Student: Which surface of the target, a PX domain-containing protein from Bilateria, does this 63-residue minibinder cover?
Target: MATKAKQDKIWFFDVTDPQLHPNGFTIYRVTCKVFMINSPESLTETVVWKRYNDFKQLFKAMFSLHRALHRRDKFPEFAKPKVFGIFEESVIEERRQSALRLLRFISEQPHLSNSNVLRKFLEVVLYF
Starting binder: MTEEERKIAAKIERLKRLARKAGNSRKGRQIRLSIAILEALKAVTDDPEYFVRIANRIFDAEE

Predicted starting complex, target first:
């Protein structure tokens, strides 16, 4: 189905539903819809739950890939680490928006959306 | 927001016209499914400009 074309998939991401995990960190629901651009019946949906550190690791790996290949160096900013106040609603919302911004950027860059980094990020992670 | 709404509506109407031209063909069914996907995504997307970029990519594929 896929060819050597630059991008033949449409990726859609949403980041919702911050919740406190029993082990003391916030988890976010990441919804990913993807379909082949000429085959809308190929639509699939994946839901995974992720925390700030997962998004931070994704950011670092994707930033490295992007810098290596693109002349444009405007990569989205990501929420900075915090030691205190991580349960404040404003911090939770800032991190949700940062994650969403990052994933949307990835969805529009074929070298990022086709990467093994994204594939591994979307694999189910067991939190217990 | 009105500008983004007009852009979105215009692109969806263009897809509907393409679907009507294609009739009951495989292409027509695929376009109608793409429209359904776009409408569902429009309902959940909080960034109209991001949604317009998705619609443009679908338009380019349907040509």
């Amino acid at each position: 189905m896929a060819t050597k074309a630059k991008q033949d998939k449409i990726w859609f991401f949403d980041v919702t539903d911050p919740q406190l995990h029993p082990n003391g960190f916030t988890i976010y629901r990441v919804t990913c819809k993807v379909f082949m651009i000429n085959s809308p019946e190929s639509l699939t949906e994946t839901v995974v739950w992720k925390r700030y550190n997962d998004f931070k690791q994704l950011f670092k790996a994707m930033f490295s890939l992007h810098r290596a290949l693109h002349r444009r160096d405007k990569f989205p900013e990501f929420a900075k680490p915090k030691v205190f106040g991580i349960f404040e609603e404003s911090v939770i919302e800032e991190r949700r928006q940062s994650a969403l911004r990052l994933l949307r950027f990835i969805s529009e860059q074929p070298h990022l959306s086709n990467s093994n980094v994204l594939r591994k990020f979307l694999e189910v992670v067991l939190y217990f | 927001m009105t500008e983004e709404e007009r852009k979105i509506a215009a692109k969806i109407e263009r897809l509907k016209r393409l679907a009507r031209k294609a009739g009951n063909s495989r292409k027509g069914r695929q376009i109608r499914l793409s429209i359904a996907i776009l409408e569902a995504l429009k309902a959940v997307t909080d960034d109209p400009e991001y949604f317009v970029r998705i619609a443009n990519r679908i338009f380019d594929a349907e040509e």

Tutor: Its second and third helices cover the target's strand residues I10, F12 and F35, the stretch from I37 to L43, and a helix bearing R104, S107 and E108. All structures and binding outcomes here are computed by a predictive model, not measured.

Student: Plainly, is S34->V/V44->I/R53->Y/R57->L predicted to help or harm binding?

Tutor: It harms, badly, and no reliable complex emerges. Binder R53 loses the charge that pairs with target E108, and leucine cannot make R57's hydrogen bonds to target Q7 and the K9 backbone. Either could matter.

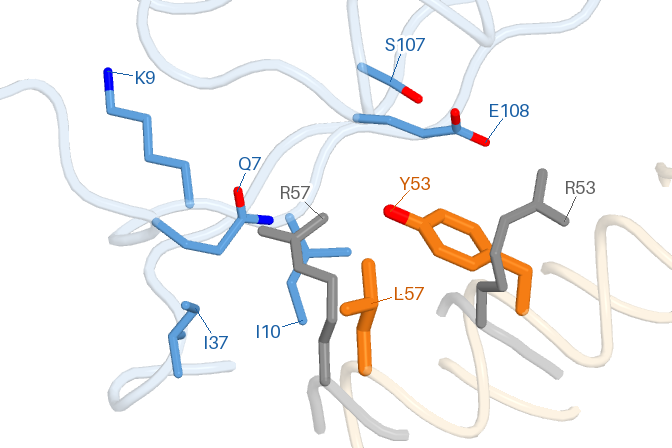
R57->L and R53->Y near target Q7, K9 and E108, with old side chains gray, new ones orange and target residues blue. In every panel, a dashed line is a polar contact in that particular model; the text counts only contacts that most of the models share.

Student: What consequence does R57->W alone have?

Tutor: Predicted binding weakens, and the placement becomes uncertain. Arginine both hydrogen-bonds and rests against target I10; a rigid indole probably cannot match that flexible, polar reach.

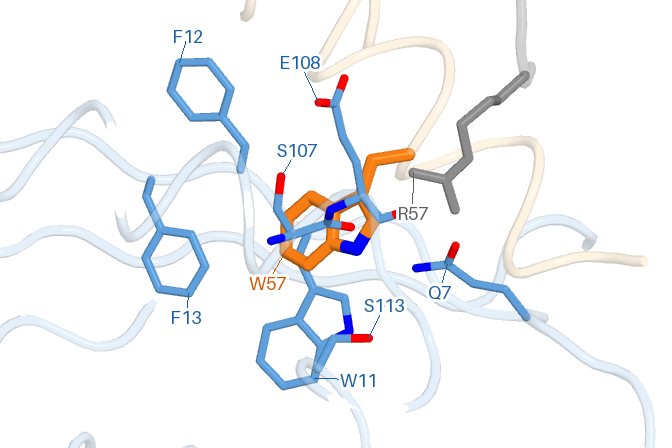
R57->W laid onto the baseline pose, near target Q7, W11 and F12.

Student: Is Q30->F/L33->M/A61->V expected to bind more strongly or more weakly?

Tutor: Much more weakly, with no dependable pose. Binder Q30 and L33 sit against target P40 and E41, and A61 against target I37. Phenylalanine forfeits Q30's hydrogen bond to E41, one possible cause.

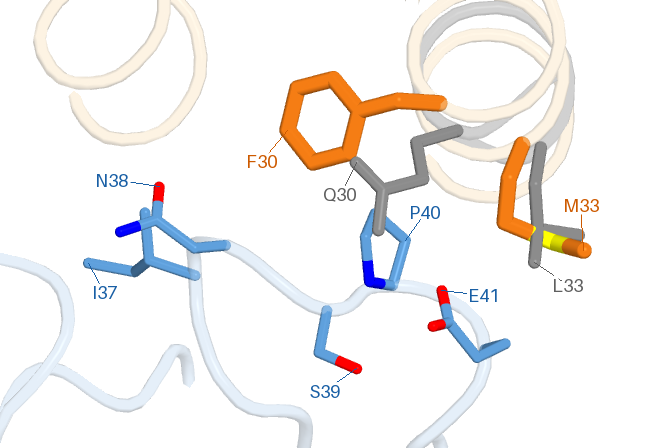
Q30->F and L33->M beside target P40 and E41.

Student: Is L33->D/D47->L/R53->M/R57->H likely to make the binder stickier?

Tutor: No, likely far less sticky, and the model cannot place it. Aspartate would bring a negative charge beside target E41, while both arginines that grip the target are gone.

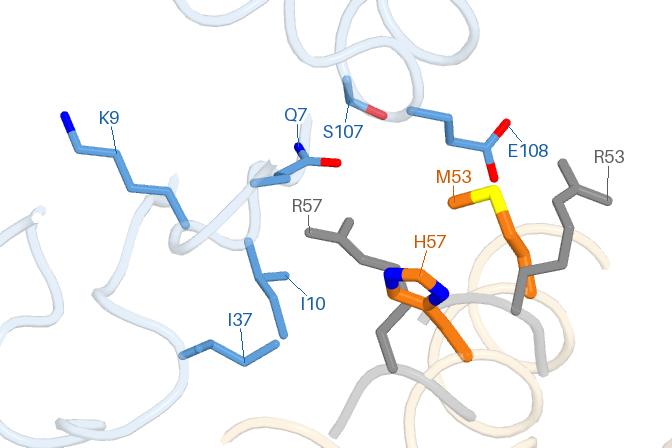
R57->H and R53->M laid onto the baseline pose, near target Q7 and E108.

Student: Does I37->P/D47->L/R57->L strengthen the hold?

Tutor: No, the predicted hold is far weaker, with no trustworthy arrangement. Binder I37 nestles among target F35, P40 and L43. Proline there may distort the second helix, and R57's hydrogen bonds are sacrificed too.

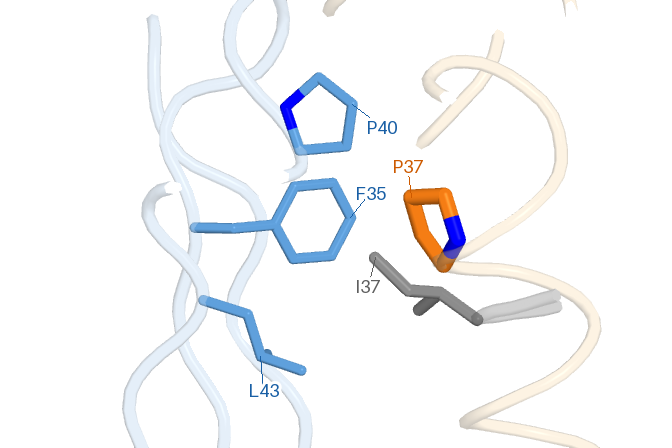
I37->P laid onto the baseline pose, by target F35, P40 and L43.

Student: Does L41->F/R53->Y/R57->H help or harm?

Tutor: It harms predicted binding greatly, leaving the pose unresolved. Phenylalanine may crowd target F12, which binder L41 touches, but the missing arginines are equally plausible culprits.

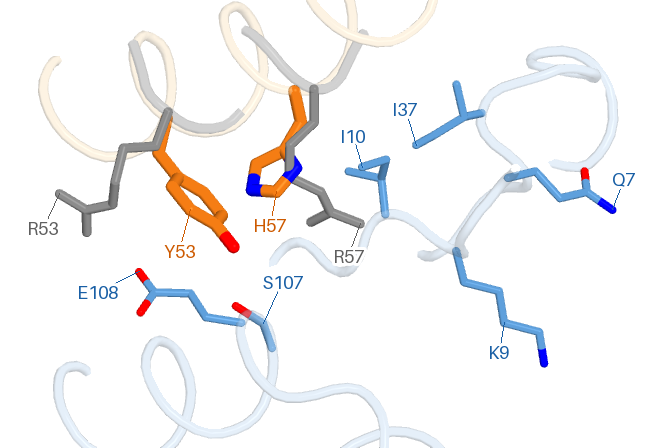
R57->H and R53->Y near target Q7, I10 and E108.

Student: What does Q30->W/S34->L/T45->V/D46->Q do to binding?

Tutor: It becomes far weaker in the model, which finds no settled fit. Bulkier side chains face target P40, and neutral glutamine cannot keep binder D46's salt bridge to target R104.

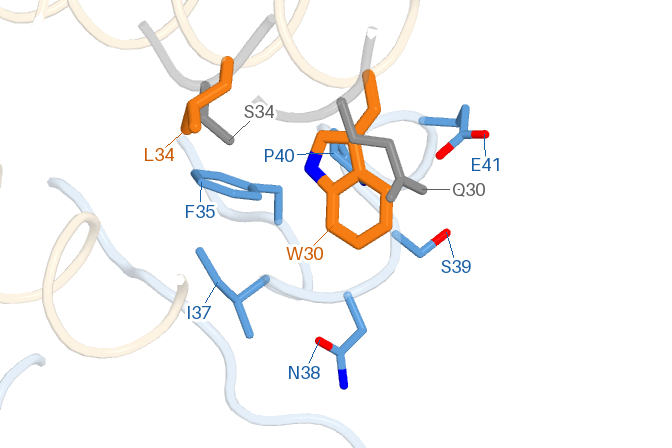
Q30->W and S34->L near target P40 and E41.

Student: Stronger or weaker with E62->Y?

Tutor: Predicted to be much stronger, so this becomes the baseline. Binder E62, late in the third helix, has no steady contact. Tyrosine only grazes target P40, and binder Q30 loses its hydrogen bond to target E41, so contacts hardly explain the gain. Removing a negative charge near that acidic region might contribute.

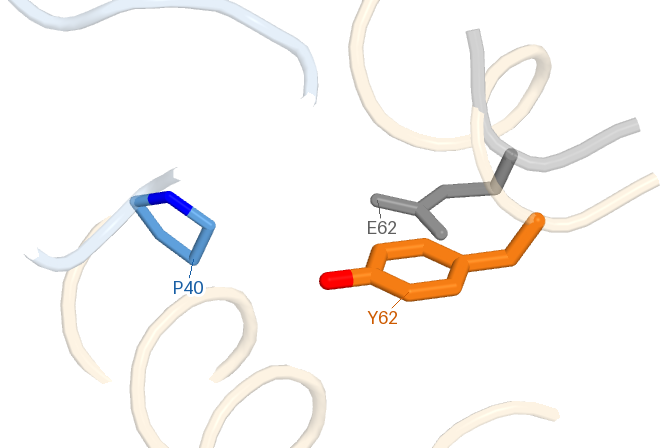
E62->Y with target P40.

Student: Is Q30->A/L41->M/F51->Y likely to be stickier?

Tutor: No, likely much less sticky. Binder A30 still meets target P40, M41 still meets target F12, and position 51 stays out of contact. But binder I37 slips off P40 and I54 off F12, suggesting a looser fit.

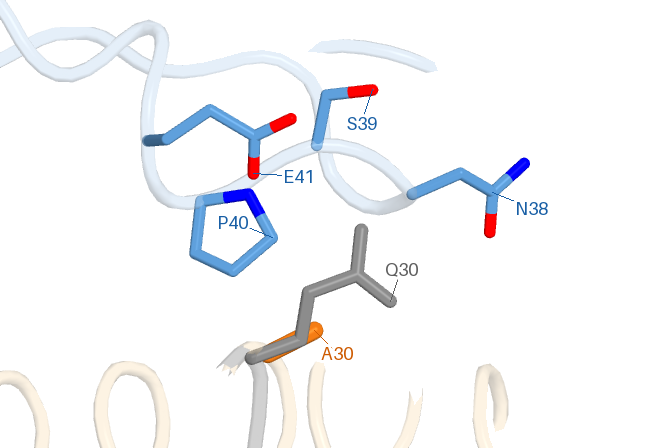
Q30->A near target N38, P40 and E41.

Student: Does S34->V by itself strengthen the hold?

Tutor: No, predicted binding gets weaker. Valine presses on target P40, which serine only brushes, and binder Y62 gains a hydrogen bond to the backbone of target I37. However, the binder's own I37 loses P40, so the mutation may merely trade contacts.

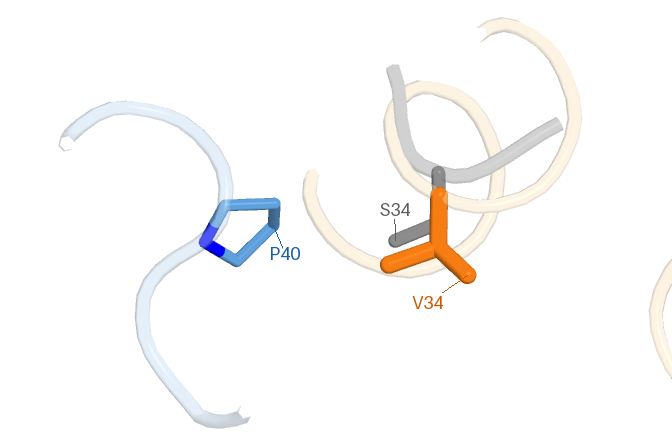
S34->V beside target P40.

Student: Help or harm from L33->K/Y50->T/R57->T?

Tutor: Severe predicted harm, with no convincing pose. Binder Y50 lies against target F12, R104 and E108 and hydrogen-bonds to S107. Threonine is probably too short for that, though L33's packing and R57's reach are altered as well.

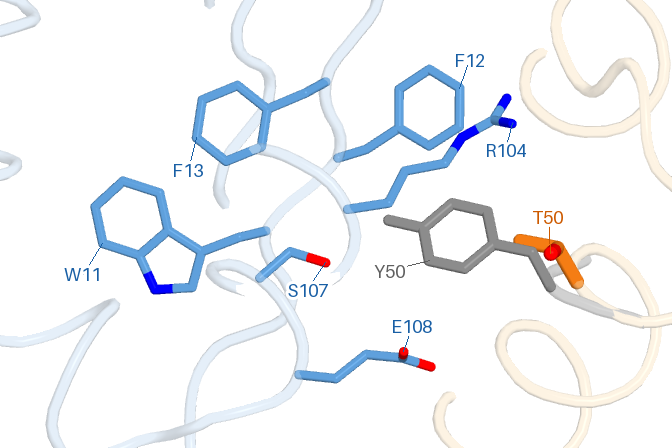
Y50->T laid onto the baseline pose, among target F12, R104, S107 and E108.

Student: What consequence does I54->T have?

Tutor: Computed binding becomes much weaker. Isoleucine rests on target F12, whereas the smaller, more polar threonine only skims F12 and I10. Binder R57 gains a hydrogen bond to the target's S107 backbone, but binder I37 loses target P40. In this setting, thinner packing is the likely cost.

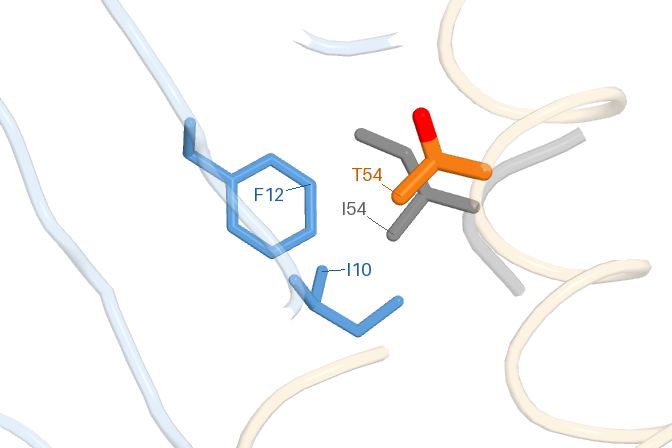
I54->T near target I10 and F12.

Student: Is Q30->N/T45->D/Y50->E stronger or weaker?

Tutor: Far weaker, by prediction, and the binder sits differently. Binder N30 leaves target P40 for K33, L43 and E45, D45 just brushes target K4, and E50 keeps none of the tyrosine's contacts. New hydrogen bonds apparently do not make up for the original fit.

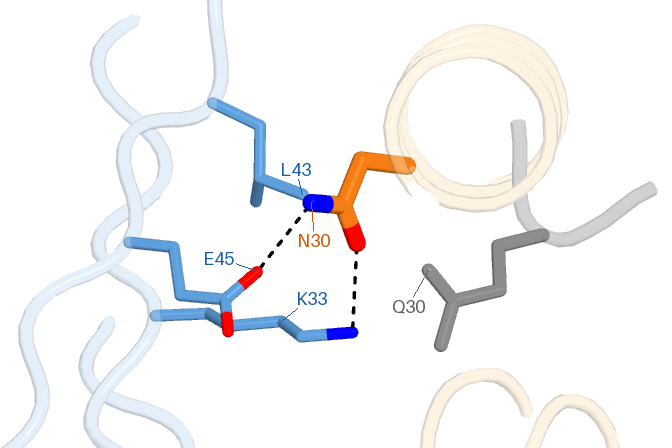
Q30->N, with the old binder laid onto the new pose, near target K33, L43 and E45.

Student: Is I37->Y/D47->K/I54->Y likely to add stickiness?

Tutor: No, it likely removes a great deal, and no clear complex forms. The tyrosines may overfill the spaces by target F35 and F12, while lysine puts a positive charge near target R104.

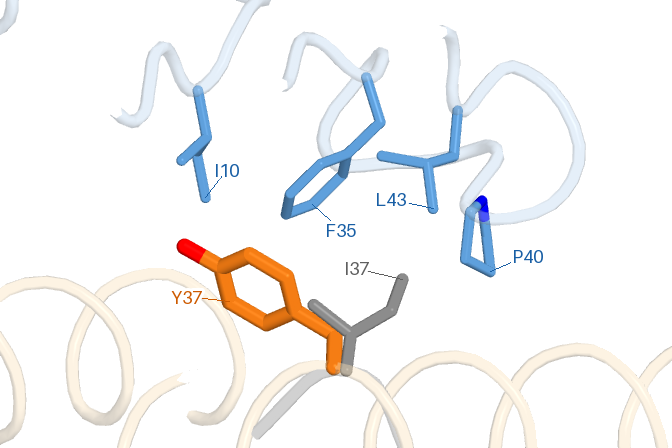
I37->Y laid onto the baseline pose, near target F35, P40 and L43.

Student: Does L33->F/I37->L/L41->I/D46->R strengthen binding?

Tutor: No, modelled binding falls sharply and the pose is indeterminate. The hydrophobic swaps reshape the face covering target P40, F35 and F12, and arginine could repel target R104, which aspartate attracts.

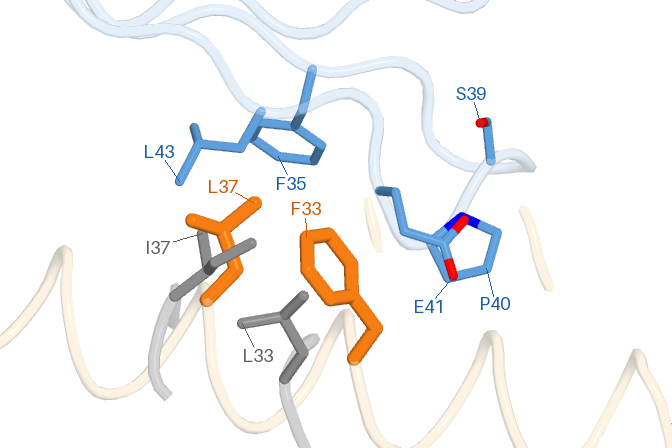
I37->L and L33->F against target F35, P40 and L43.

Student: Does Q30->A/L33->F/R53->S/I58->A help or harm?

Tutor: It is predicted to harm considerably, again without a reliable placement. Alanine would shrink binder I58's cover over target I10 and F35, and serine gives up the salt bridge to target E108. This mutant cannot separate those effects.

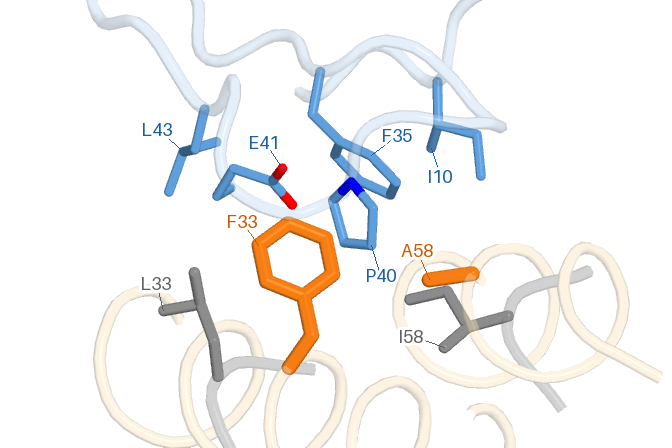
L33->F and I58->A near target I10, F35 and P40.

Student: What follows from S34->V/F51->Y/F59->I/A61->Y?

Tutor: Predicted binding becomes stronger, and the whole set enters the baseline. Binder Y61 lies against target I37 and N38, which alanine scarcely reaches, and V34 meets target P40. Binder Q30 regains its bond to target E41 and Y62 bonds to the target's I37 backbone, although binder I37 and I54 lose P40 and F12. Positions 51 and 59 make no steady contact. Since S34->V hurts alone, Y61 is a tempting explanation, but nothing isolates it.

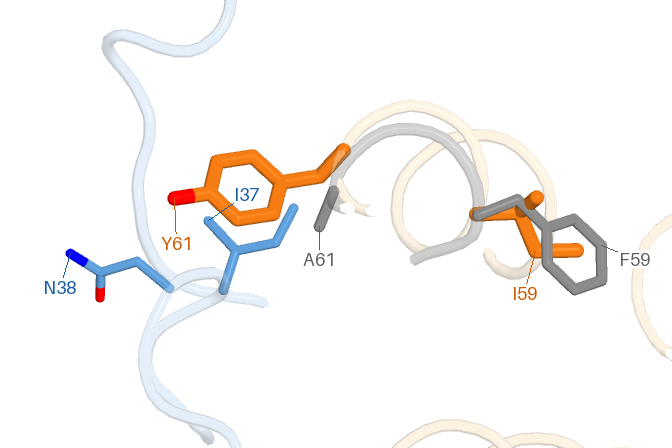
A61->Y and F59->I, with target I37 and N38.

Student: Stronger or weaker for L18->K/Q30->A/L41->M?

Tutor: Much weaker, the model says. Binder A30 keeps target P40 but loses glutamine's hydrogen bonds to E41 and the N38 backbone. Binder R26 and L33 also let go of E41, and V34 of P40. Fresh contacts, including binder M41 with target D14, evidently do not compensate. Position 18 stays out of contact.

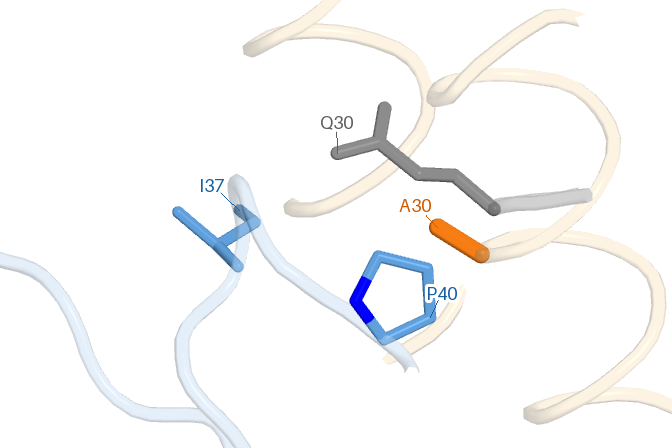
Q30->A, with the old binder laid onto the new pose, near target I37 and P40.

Student: Is L41->M/V44->E/I54->T likely to make the binder stickier?

Tutor: Yes, likely stickier, and these mutations are kept. Binder E44 exchanges valine's contact with target F12 for a salt bridge to target K33, while M41, T45 and T54 all touch F12. Binder D46 switches from target R104 to R96, though it nears the like-charged D14. The new bridge may drive the gain, but that is untested alone. I54->T hurts on an earlier baseline, so context matters.

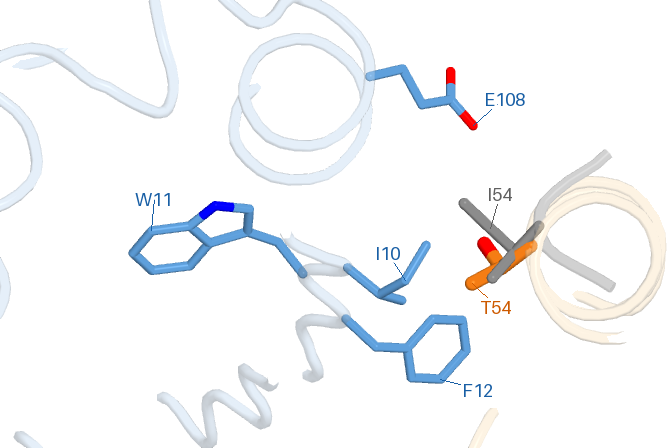
I54->T near target I10 and F12.

Student: Which design comes out best overall?

Tutor: That last mutant, which carries S34->V/L41->M/V44->E/F51->Y/I54->T/F59->I/A61->Y/E62->Y. It has a confidently modelled interface and is predicted to bind far better than the start.
Final binder: MTEEERKIAAKIERLKRLARKAGNSRKGRQIRLVIAILEAMKAETDDPEYYVRTANRIIDYYE

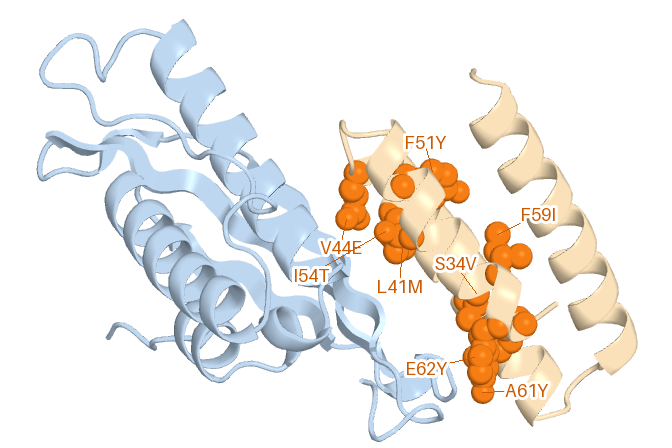
The final complex, target pale blue and binder pale orange, with side chains that differ from the start as orange spheres.

Student: So what does this target want from a binder?

Tutor: The predictions favor a hydrophobic center of modest side chains: binder L33 and V34 on target P40, I37 and I58 on F35, and M41, T45 and T54 around F12. They favor tyrosines at 50, reaching target F12 and S107, and at 61 and 62, along the target's I37 to P40 stretch. Around the rim they favor complementary polar groups: binder R26 and Q30 for target E41, E44 for K33, D46 and D47 for R96 and R104, and R53 for E108.

They disfavor replacing binder R57, although it has no steady contact in the final model. Mutants that replace Q30, L33, I37, Y50 or R53, or put a positive charge at 46 or 47, also fare poorly, but always alongside other mutations, so those warnings are less certain.